Mutations in a minibinder against a Nitrosopumilus protein

The target, a pyridoxamine 5'-phosphate oxidase family protein from Nitrosopumilus sp.: MNFKQFCENIVDAHIKKMQESLCLDMPFVIITYKKGEISMKPFLYTDGSPMDYAQQIIDNESPEMYVIASEAWMKKVTHETLDEYAKKYKWGDIIKDDSKEECLIFVGKTMDGKQKFNKIFRIIRHGTEIIFDEIKGRDNRNPDFESEKLT

The starting 90-residue minibinder: MAIFDRPRGGQPPEDPNETREQYRERLRRAARLLYGFTDEEIAELEAENAPFANPDPDSLVVNPERFEDEDGNEIVIAYGVSPAAAARRR

Predicted complex (target, then binder):
């Protein structure tokens, strides 16, 4: 299974399942691929370090590739204010920002770190309907961006 | 339809009266709905999670992912945190 197919299948499956089941919550989850086997391990606590949990899973399993997926908060920051926000962007600061938006994020990497995947969806709720509106990245505007990456 | 109306703002818990146990139950429900886990499998996952369920918010490292949109703006992402943990950091 190639990396792009692995990541896109995970994205499509989550969006489809959330819409079909009307499930409005998604836990942080680490999804690994090794030797044709896919493992999904959510983090089911309200406080703590899901990234450290995911890192332990990666270290212990040595997957060929993985995806981390979660609901998250997002904030658009201009280049003019980026350094200021970089100093402020401890998780407590974004929680207090009234302009933050709810999103789904999918981050994938190969074990060697040479292939990376990022997709972000704004979550829009209209009564009983959930709409996932993809935020297009700059790299998505250039179909050759993978050939332009330096290692 | 009223039964499908939800408060906006989606990151759990958005209800200031929701307890940590109520929030955890929503996560278990999501795990059942999205991944098909049984109650036994959920208990096993919680046991694996437990060492990382540190209640000390000063030890938390939120890894904000930054993403550049089509217009060149940075989008900074922070993973969700309970209101109680957020309040203790203020």
């Amino acid at each position: 299974m190639n990396f792009k197919q692995f990541c896109e299948n995970i994205v499509d499956a989550h969006i489809k399942k959330m819409q079909e089941s009307l499930c409005l919550d998604m836990p942080f989850v680490i999804i690994t691929y090794k030797k044709g086997e896919i493992s999904m391990k959510p983090f089911l606590y309200t406080d703590g370090s899901p990234m450290d949990y995911a890192q332990q899973i990666i270290d212990n399993e040595s997957p060929e590739m993985y995806v981390i997926a979660s609901e998250a908060w997002m904030k658009k920051v201009t280049h003019e204010t980026l350094d200021e926000y970089a100093k402020k962007y401890k998780w407590g600061d974004i929680i207090k920002d009234d302009s933050k938006e709810e999103c789904l994020i999918f981050v994938g990497k190969t074990m060697d770190g040479k292939q990376k995947f990022n997709k972000i969806f704004r979550i829009i709720r209209h009564g009983t309907e959930i709409i996932f509106d993809e935020i297009k990245g700059r790299d998505n505007r250039n179909p050759d961006f993978e050939s332009e990456k330096l290692t | 339809m009223a039964i499908f109306d939800r408060p906006r703002g989606g990151q759990p818990p958005e209800d200031p009266n929701e307890t940590r146990e109520q929030y955890r139950e929503r996560l278990r429900r999501a795990a059942r709905l999205l991944y098909g886990f049984t109650d036994e499998e959920i208990a096993e996952l919680e046991a694996e999670n437990a060492p990382f369920a540190n209640p000390d918010p000063d030890s938390l490292v939120v890894n904000p992912e930054r993403f550049e949109d089509e217009d060149g703006n940075e989008i900074v992402i922070a993973y969700g945190v309970s209101p109680a943990a957020a309040a203790r950091r203020r």

At the start, the binder's first two helices lay against the target's Cys23–Pro27 loop and Met40–Tyr45 segment, while its third strand paired with target Trp73–Val77. All structures and changes in binding described here were computed, and none was measured.

Round 1 put serine in place of Ala30, valine in place of Leu45, glutamate in place of Asn63 and phenylalanine in place of Pro64. Helical Ala30 had touched target Asp25, and Leu45 target Lys41 and Pro42; the other two had no lasting contacts. Predicted binding was essentially unchanged, and the start remained the baseline. The binder shifted, with Val45 meeting target Pro42 and Leu44, and Phe64 reaching target Ala86.

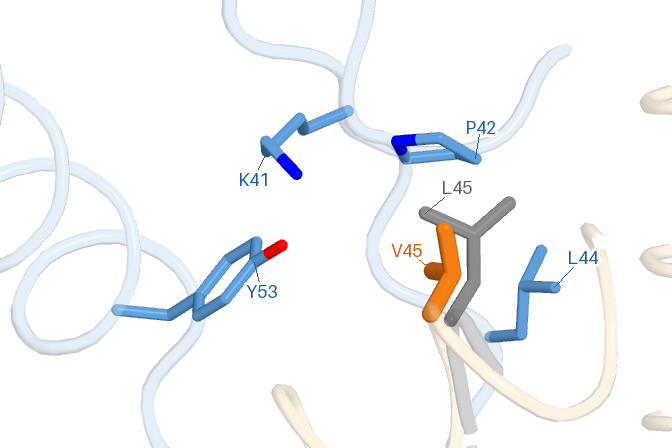
Valine in place of Leu45 near target Lys41, Pro42 and Leu44, with the old side chain gray, the new one orange and target residues blue. In every panel, a dashed line is a polar contact in that particular model; a bond that most other predictions lack is treated as absent in the text.

Round 2 tried glutamine in place of Asn49 and isoleucine in place of Leu60. Asn49, in the second helix, had hydrogen-bonded to target Tyr53 and the Pro42 and Leu44 backbone; Leu60 had touched target Gly48. The predicted effect was neutral, and neither was kept. Glutamine preserved those bonds, suggesting either amide fits.

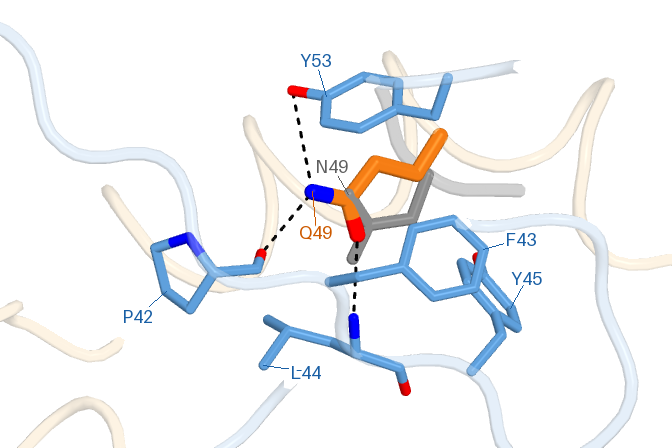
Glutamine in place of Asn49, with target Pro42 through Tyr45 and Tyr53.

Round 3 placed aspartate at Glu46, which had rested against target Leu44 and Tyr45, and alanine at Val81, which had touched target Trp91. The modelled interface was about as good as before, so the baseline stood. Both shorter side chains gave up packing, apparently at little cost.

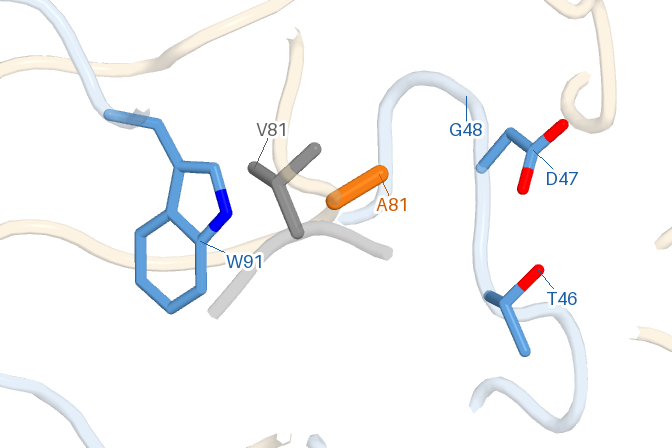
Alanine in place of Val81, with target Thr46, Asp47, Gly48 and Trp91.

Round 4 introduced asparagine in place of the unengaged Phe4 and, along the first helix, isoleucine at Leu27 and Leu33 and histidine at Tyr35. The leucines had covered target Pro27, Leu44 and Cys23, while Tyr35 had hydrogen-bonded to target His14. Predicted binding hardly moved, and nothing was adopted. The isoleucines kept the hydrophobic contacts and histidine kept the bond, which probably explains the tolerance.

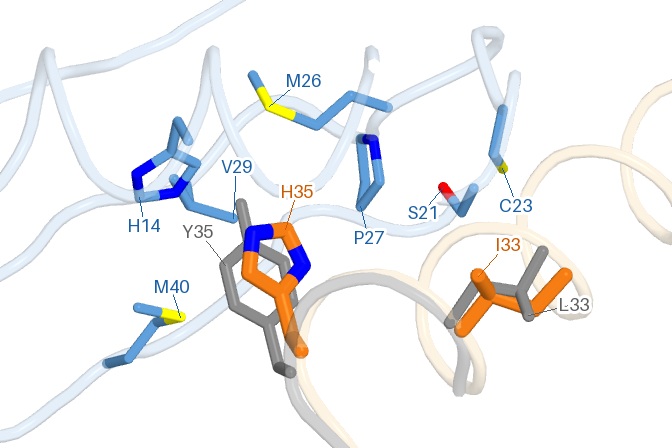
Histidine in place of Tyr35 and isoleucine in place of Leu33, near target His14, Cys23 and Met40.

Round 5 combined methionine in place of Tyr35, asparagine in place of Ala50, arginine in place of Asp69 and isoleucine in place of Arg90. Tyr35 had bonded to target His14, Ala50 had grazed target Tyr45, Asp69 had paired with target Lys76, and Arg90 had touched target Lys96. The predicted effect was strongly negative, and the set was dropped. The binder could not be placed reliably, so losing the hydrogen bond and putting a positive charge near Lys76 are only possible causes.

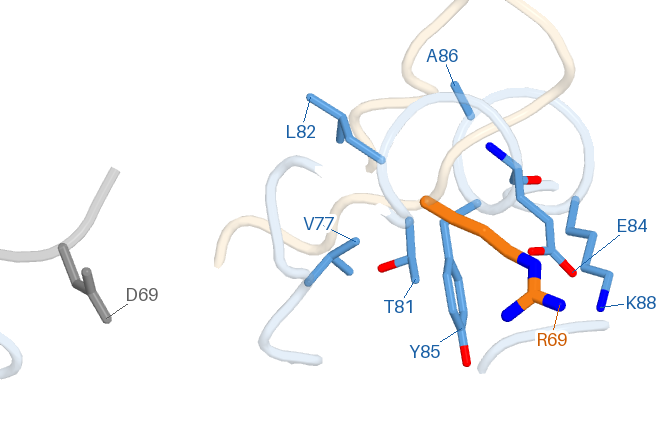
Arginine in place of Asp69, overlaid on the earlier pose, near target Val77, Leu82 and Tyr85.

Round 6 put leucine in place of Asp5, a first-strand residue with no stable partner, alongside valine at Leu45, glutamine at Asn49 and phenylalanine at Pro64. Leu45 and Asn49 had contacted target Lys41–Tyr45, while Pro64 had been free. Predicted binding improved, and this became the baseline. The binder repositioned: Leu5 settled against target Met74, Cys103 and Ile120, Phe64 met target Ala86, and the first strand paired with target Val77, displacing the third. The other three mutations had appeared in neutral rounds, so leucine in a hydrophobic patch is the likeliest cause, though it was never tested alone.

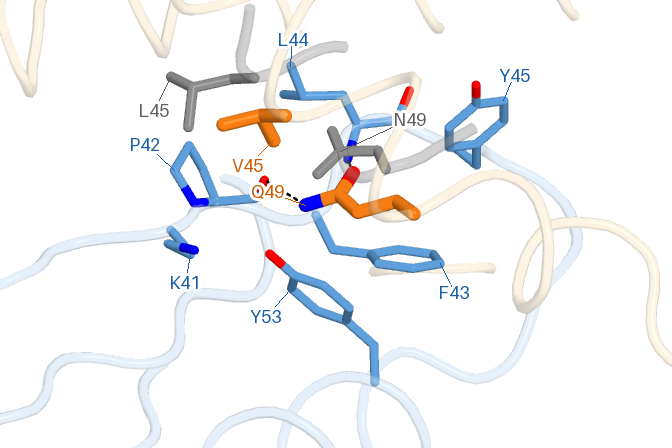
Glutamine in place of Asn49 and valine in place of Leu45, along target Lys41 through Tyr45 and Tyr53.

Round 7 tested glutamine in place of Arg24 and alanine in place of Val76. Arg24, in the first helix, had bonded to the target's Leu44 backbone and leaned on Tyr45 and Thr46; Val76 had touched target Leu82. The modelled interface improved, and both mutations joined the baseline. Gln24 kept the bond and Ala76 the contact, while elsewhere binder Arg6 gained a bond to the target's Asp97 backbone. Smaller residues may have allowed closer seating, but their own contacts do not explain the gain.

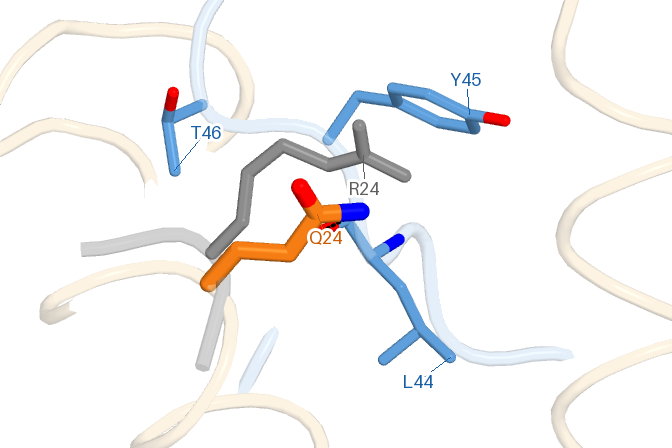
Glutamine in place of Arg24, with target Leu44, Tyr45 and Thr46.

Round 8 put glutamate in place of Leu34, nestled among target Lys17, Met18, Cys23 and Met26, and alanine in place of Val61, which had only brushed target Trp91. The pair was predicted to weaken binding greatly and was discarded. Glu34 lost both methionine contacts and the binder moved, plausibly because a carboxylate suits this greasy pocket poorly.

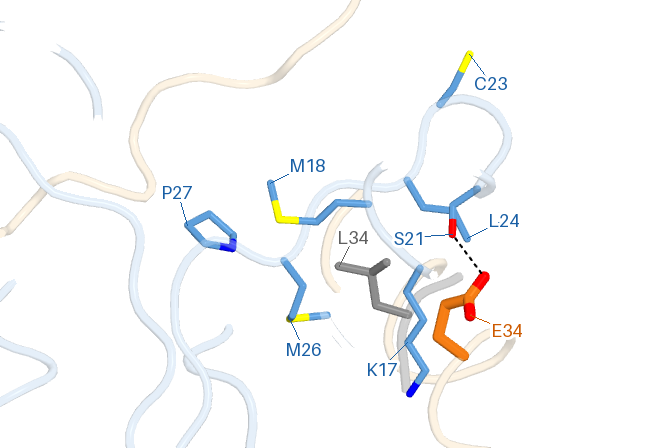
Glutamate in place of Leu34, near target Lys17, Met18, Cys23 and Met26.

Round 9 brought asparagine in place of Ala2, tyrosine in place of Arg8, and glutamate in place of both Arg26 and Ile75. Ala2 had paired with the target's Val77 backbone, and Ile75 had touched target Ile120. Arg8, in a loop, had formed salt bridges with target Glu71 and Glu102, and Arg26 with target Asp25. Predicted binding was sharply reduced, leaving the baseline intact. The binder shifted, those bridges vanished and Glu26 faced the like charge of Asp25, so poorer charge matching probably contributed.

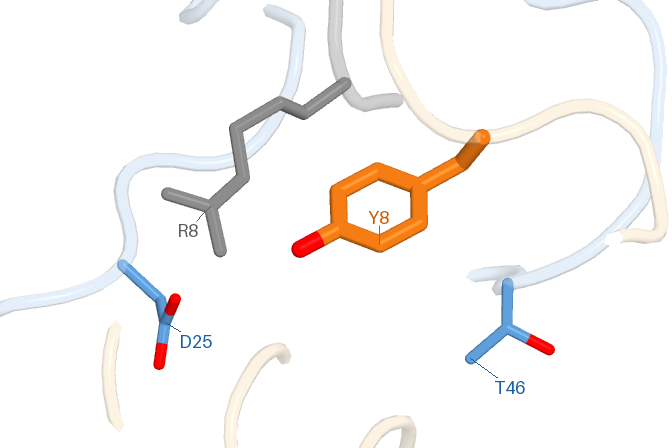
Tyrosine in place of Arg8, with the old binder overlaid on the new pose, near target Asp25 and Thr46.

Round 10 used glutamate in place of Met1, which had lain along target Lys76–Thr78, and isoleucine in place of the salt-bridging Arg8. The predicted effect was negative, and both were rejected. Ile8 retained the backbone bond to target Glu71 and the packing but lost the bridges, pointing to a role for charge. Glu1 also made little contact and may share the blame.

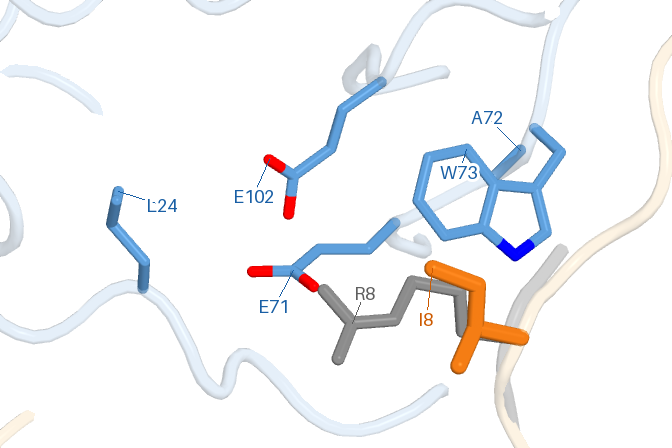
Isoleucine in place of Arg8, near target Glu71, Ala72, Trp73 and Glu102.

Round 11 placed methionine at both Arg8, the partner of target Glu71 and Glu102, and Phe67, which had skimmed target Val107 and Asn118. The modelled interface deteriorated, so the baseline held. Met8 moved to target Thr46 and Asp47, and the first strand slipped along its partner, consistent with arginine having anchored it.

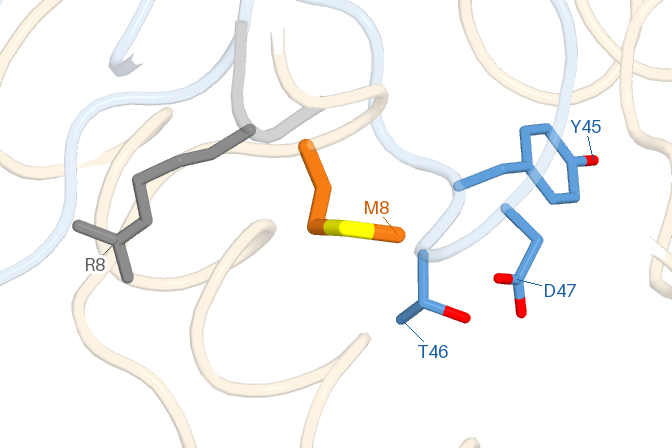
Methionine in place of Arg8, with the old binder overlaid on the new pose, near target Tyr45, Thr46 and Asp47.

Round 12 tried valine in place of Glu14, a loop residue against target Trp73, and glutamate in place of Gln49, which had bonded to the target's Pro42 and Leu44 backbone. These were expected to hurt binding badly and were not kept. Val14 lost its contact and Glu49 the Pro42 bond. Unlike an amide, a carboxylate cannot donate a hydrogen bond to a backbone carbonyl, a likely part of the loss.

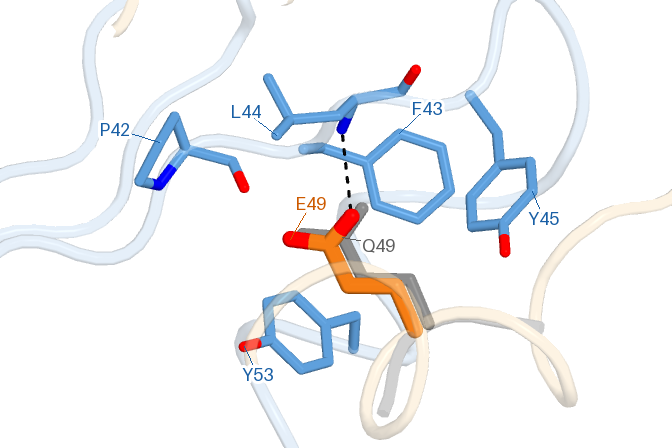
Glutamate in place of Gln49, with target Pro42 through Tyr45 and Tyr53.

Round 13 put glutamine in place of Gly10, whose backbone had bonded to target Gly48, and tyrosine in place of Glu14, beside target Trp73. Predicted binding fell steeply, and the baseline stayed. Gln10 traded its bond for contact with Trp73, Tyr14 found no partner, and the first strand slipped. The loop may depend on glycine's flexibility, although the mutations were not separated.

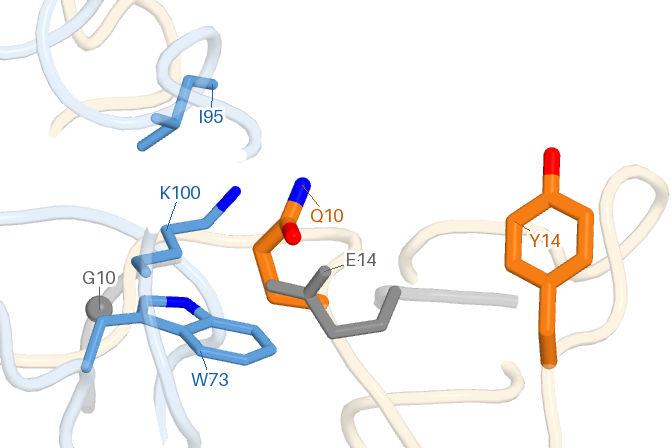
Glutamine in place of Gly10 and tyrosine in place of Glu14, with the old binder overlaid on the new pose, near target Trp73, Ile95 and Lys100.

Round 14 combined aspartate at Leu33, alanine at Glu48, histidine at Gly80 and phenylalanine at Arg88. Leu33 had touched target Cys23 and Gly80 had bonded to target Ser49, while Glu48 and Arg88 had formed salt bridges with target Lys41 and Asp59, respectively. The predicted effect was heavily negative, and none was retained. All those interactions disappeared as the binder moved, leaving no single culprit.

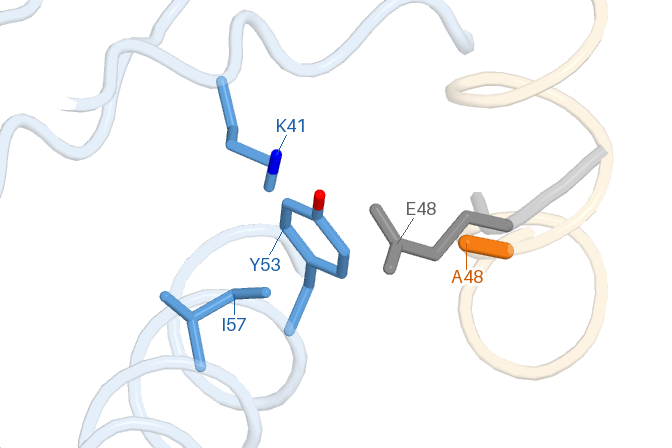
Alanine in place of Glu48, with target Lys41, Tyr53 and Ile57.

Round 15 introduced isoleucine at Phe4, alanine at Leu5, histidine at Tyr23 and isoleucine at Tyr79. Phe4 had rested on target Val77, Leu82 and Tyr85, Leu5 in the target's Met74 patch, Tyr23 on target Thr46, and Tyr79 on target Phe28 and Met51. The modelled interface deteriorated severely, and the set was rejected. Ile4 and His23 kept their main partners, but Ala5 scarcely reached its patch and Ile79 lost Phe28, suggesting that hydrophobic bulk mattered.

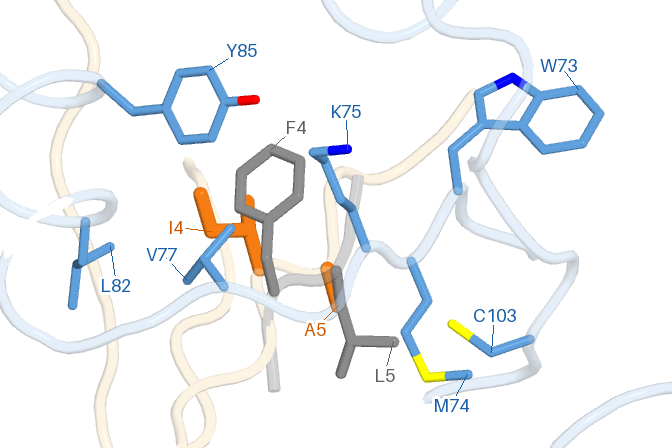
Isoleucine in place of Phe4 and alanine in place of Leu5, near target Met74, Val77, Leu82, Tyr85 and Cys103.

The best design came from round 7, carrying Leu5, Gln24, Val45, Gln49, Phe64 and Ala76 in a confidently predicted interface: MAIFLRPRGGQPPEDPNETREQYQERLRRAARLLYGFTDEEIAEVEAEQAPFANPDPDSLVVNFERFEDEDGNEIAIAYGVSPAAAARRR

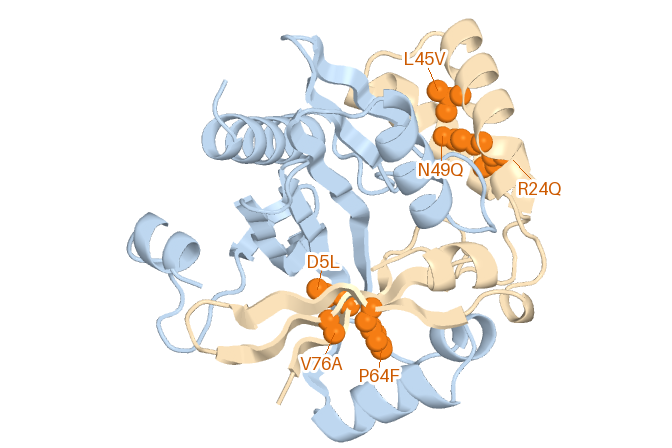
The final complex, with the target pale blue, the binder pale orange and the side chains that differ from the start as orange spheres.

Although mutations were always tested in groups, the predictions favor a first binder strand paired with target Trp73–Val77, with leucine at position 5 against target Met74, Cys103, Ile105 and Ile120, and arginine at 8 facing target Glu71 and Glu102. In the helices, they favor aliphatic residues at 27, 33 and 34, a hydrogen-bonding ring at 35 for target His14, and an amide at 49 for the target backbone. Arg26 and Glu48 supply complementary charges, and Gly10 and Glu14 appear best left alone. The changes to avoid, on these predictions, are acids at 26, 33, 34 or 49, an uncharged residue at 8, and a small one at 5.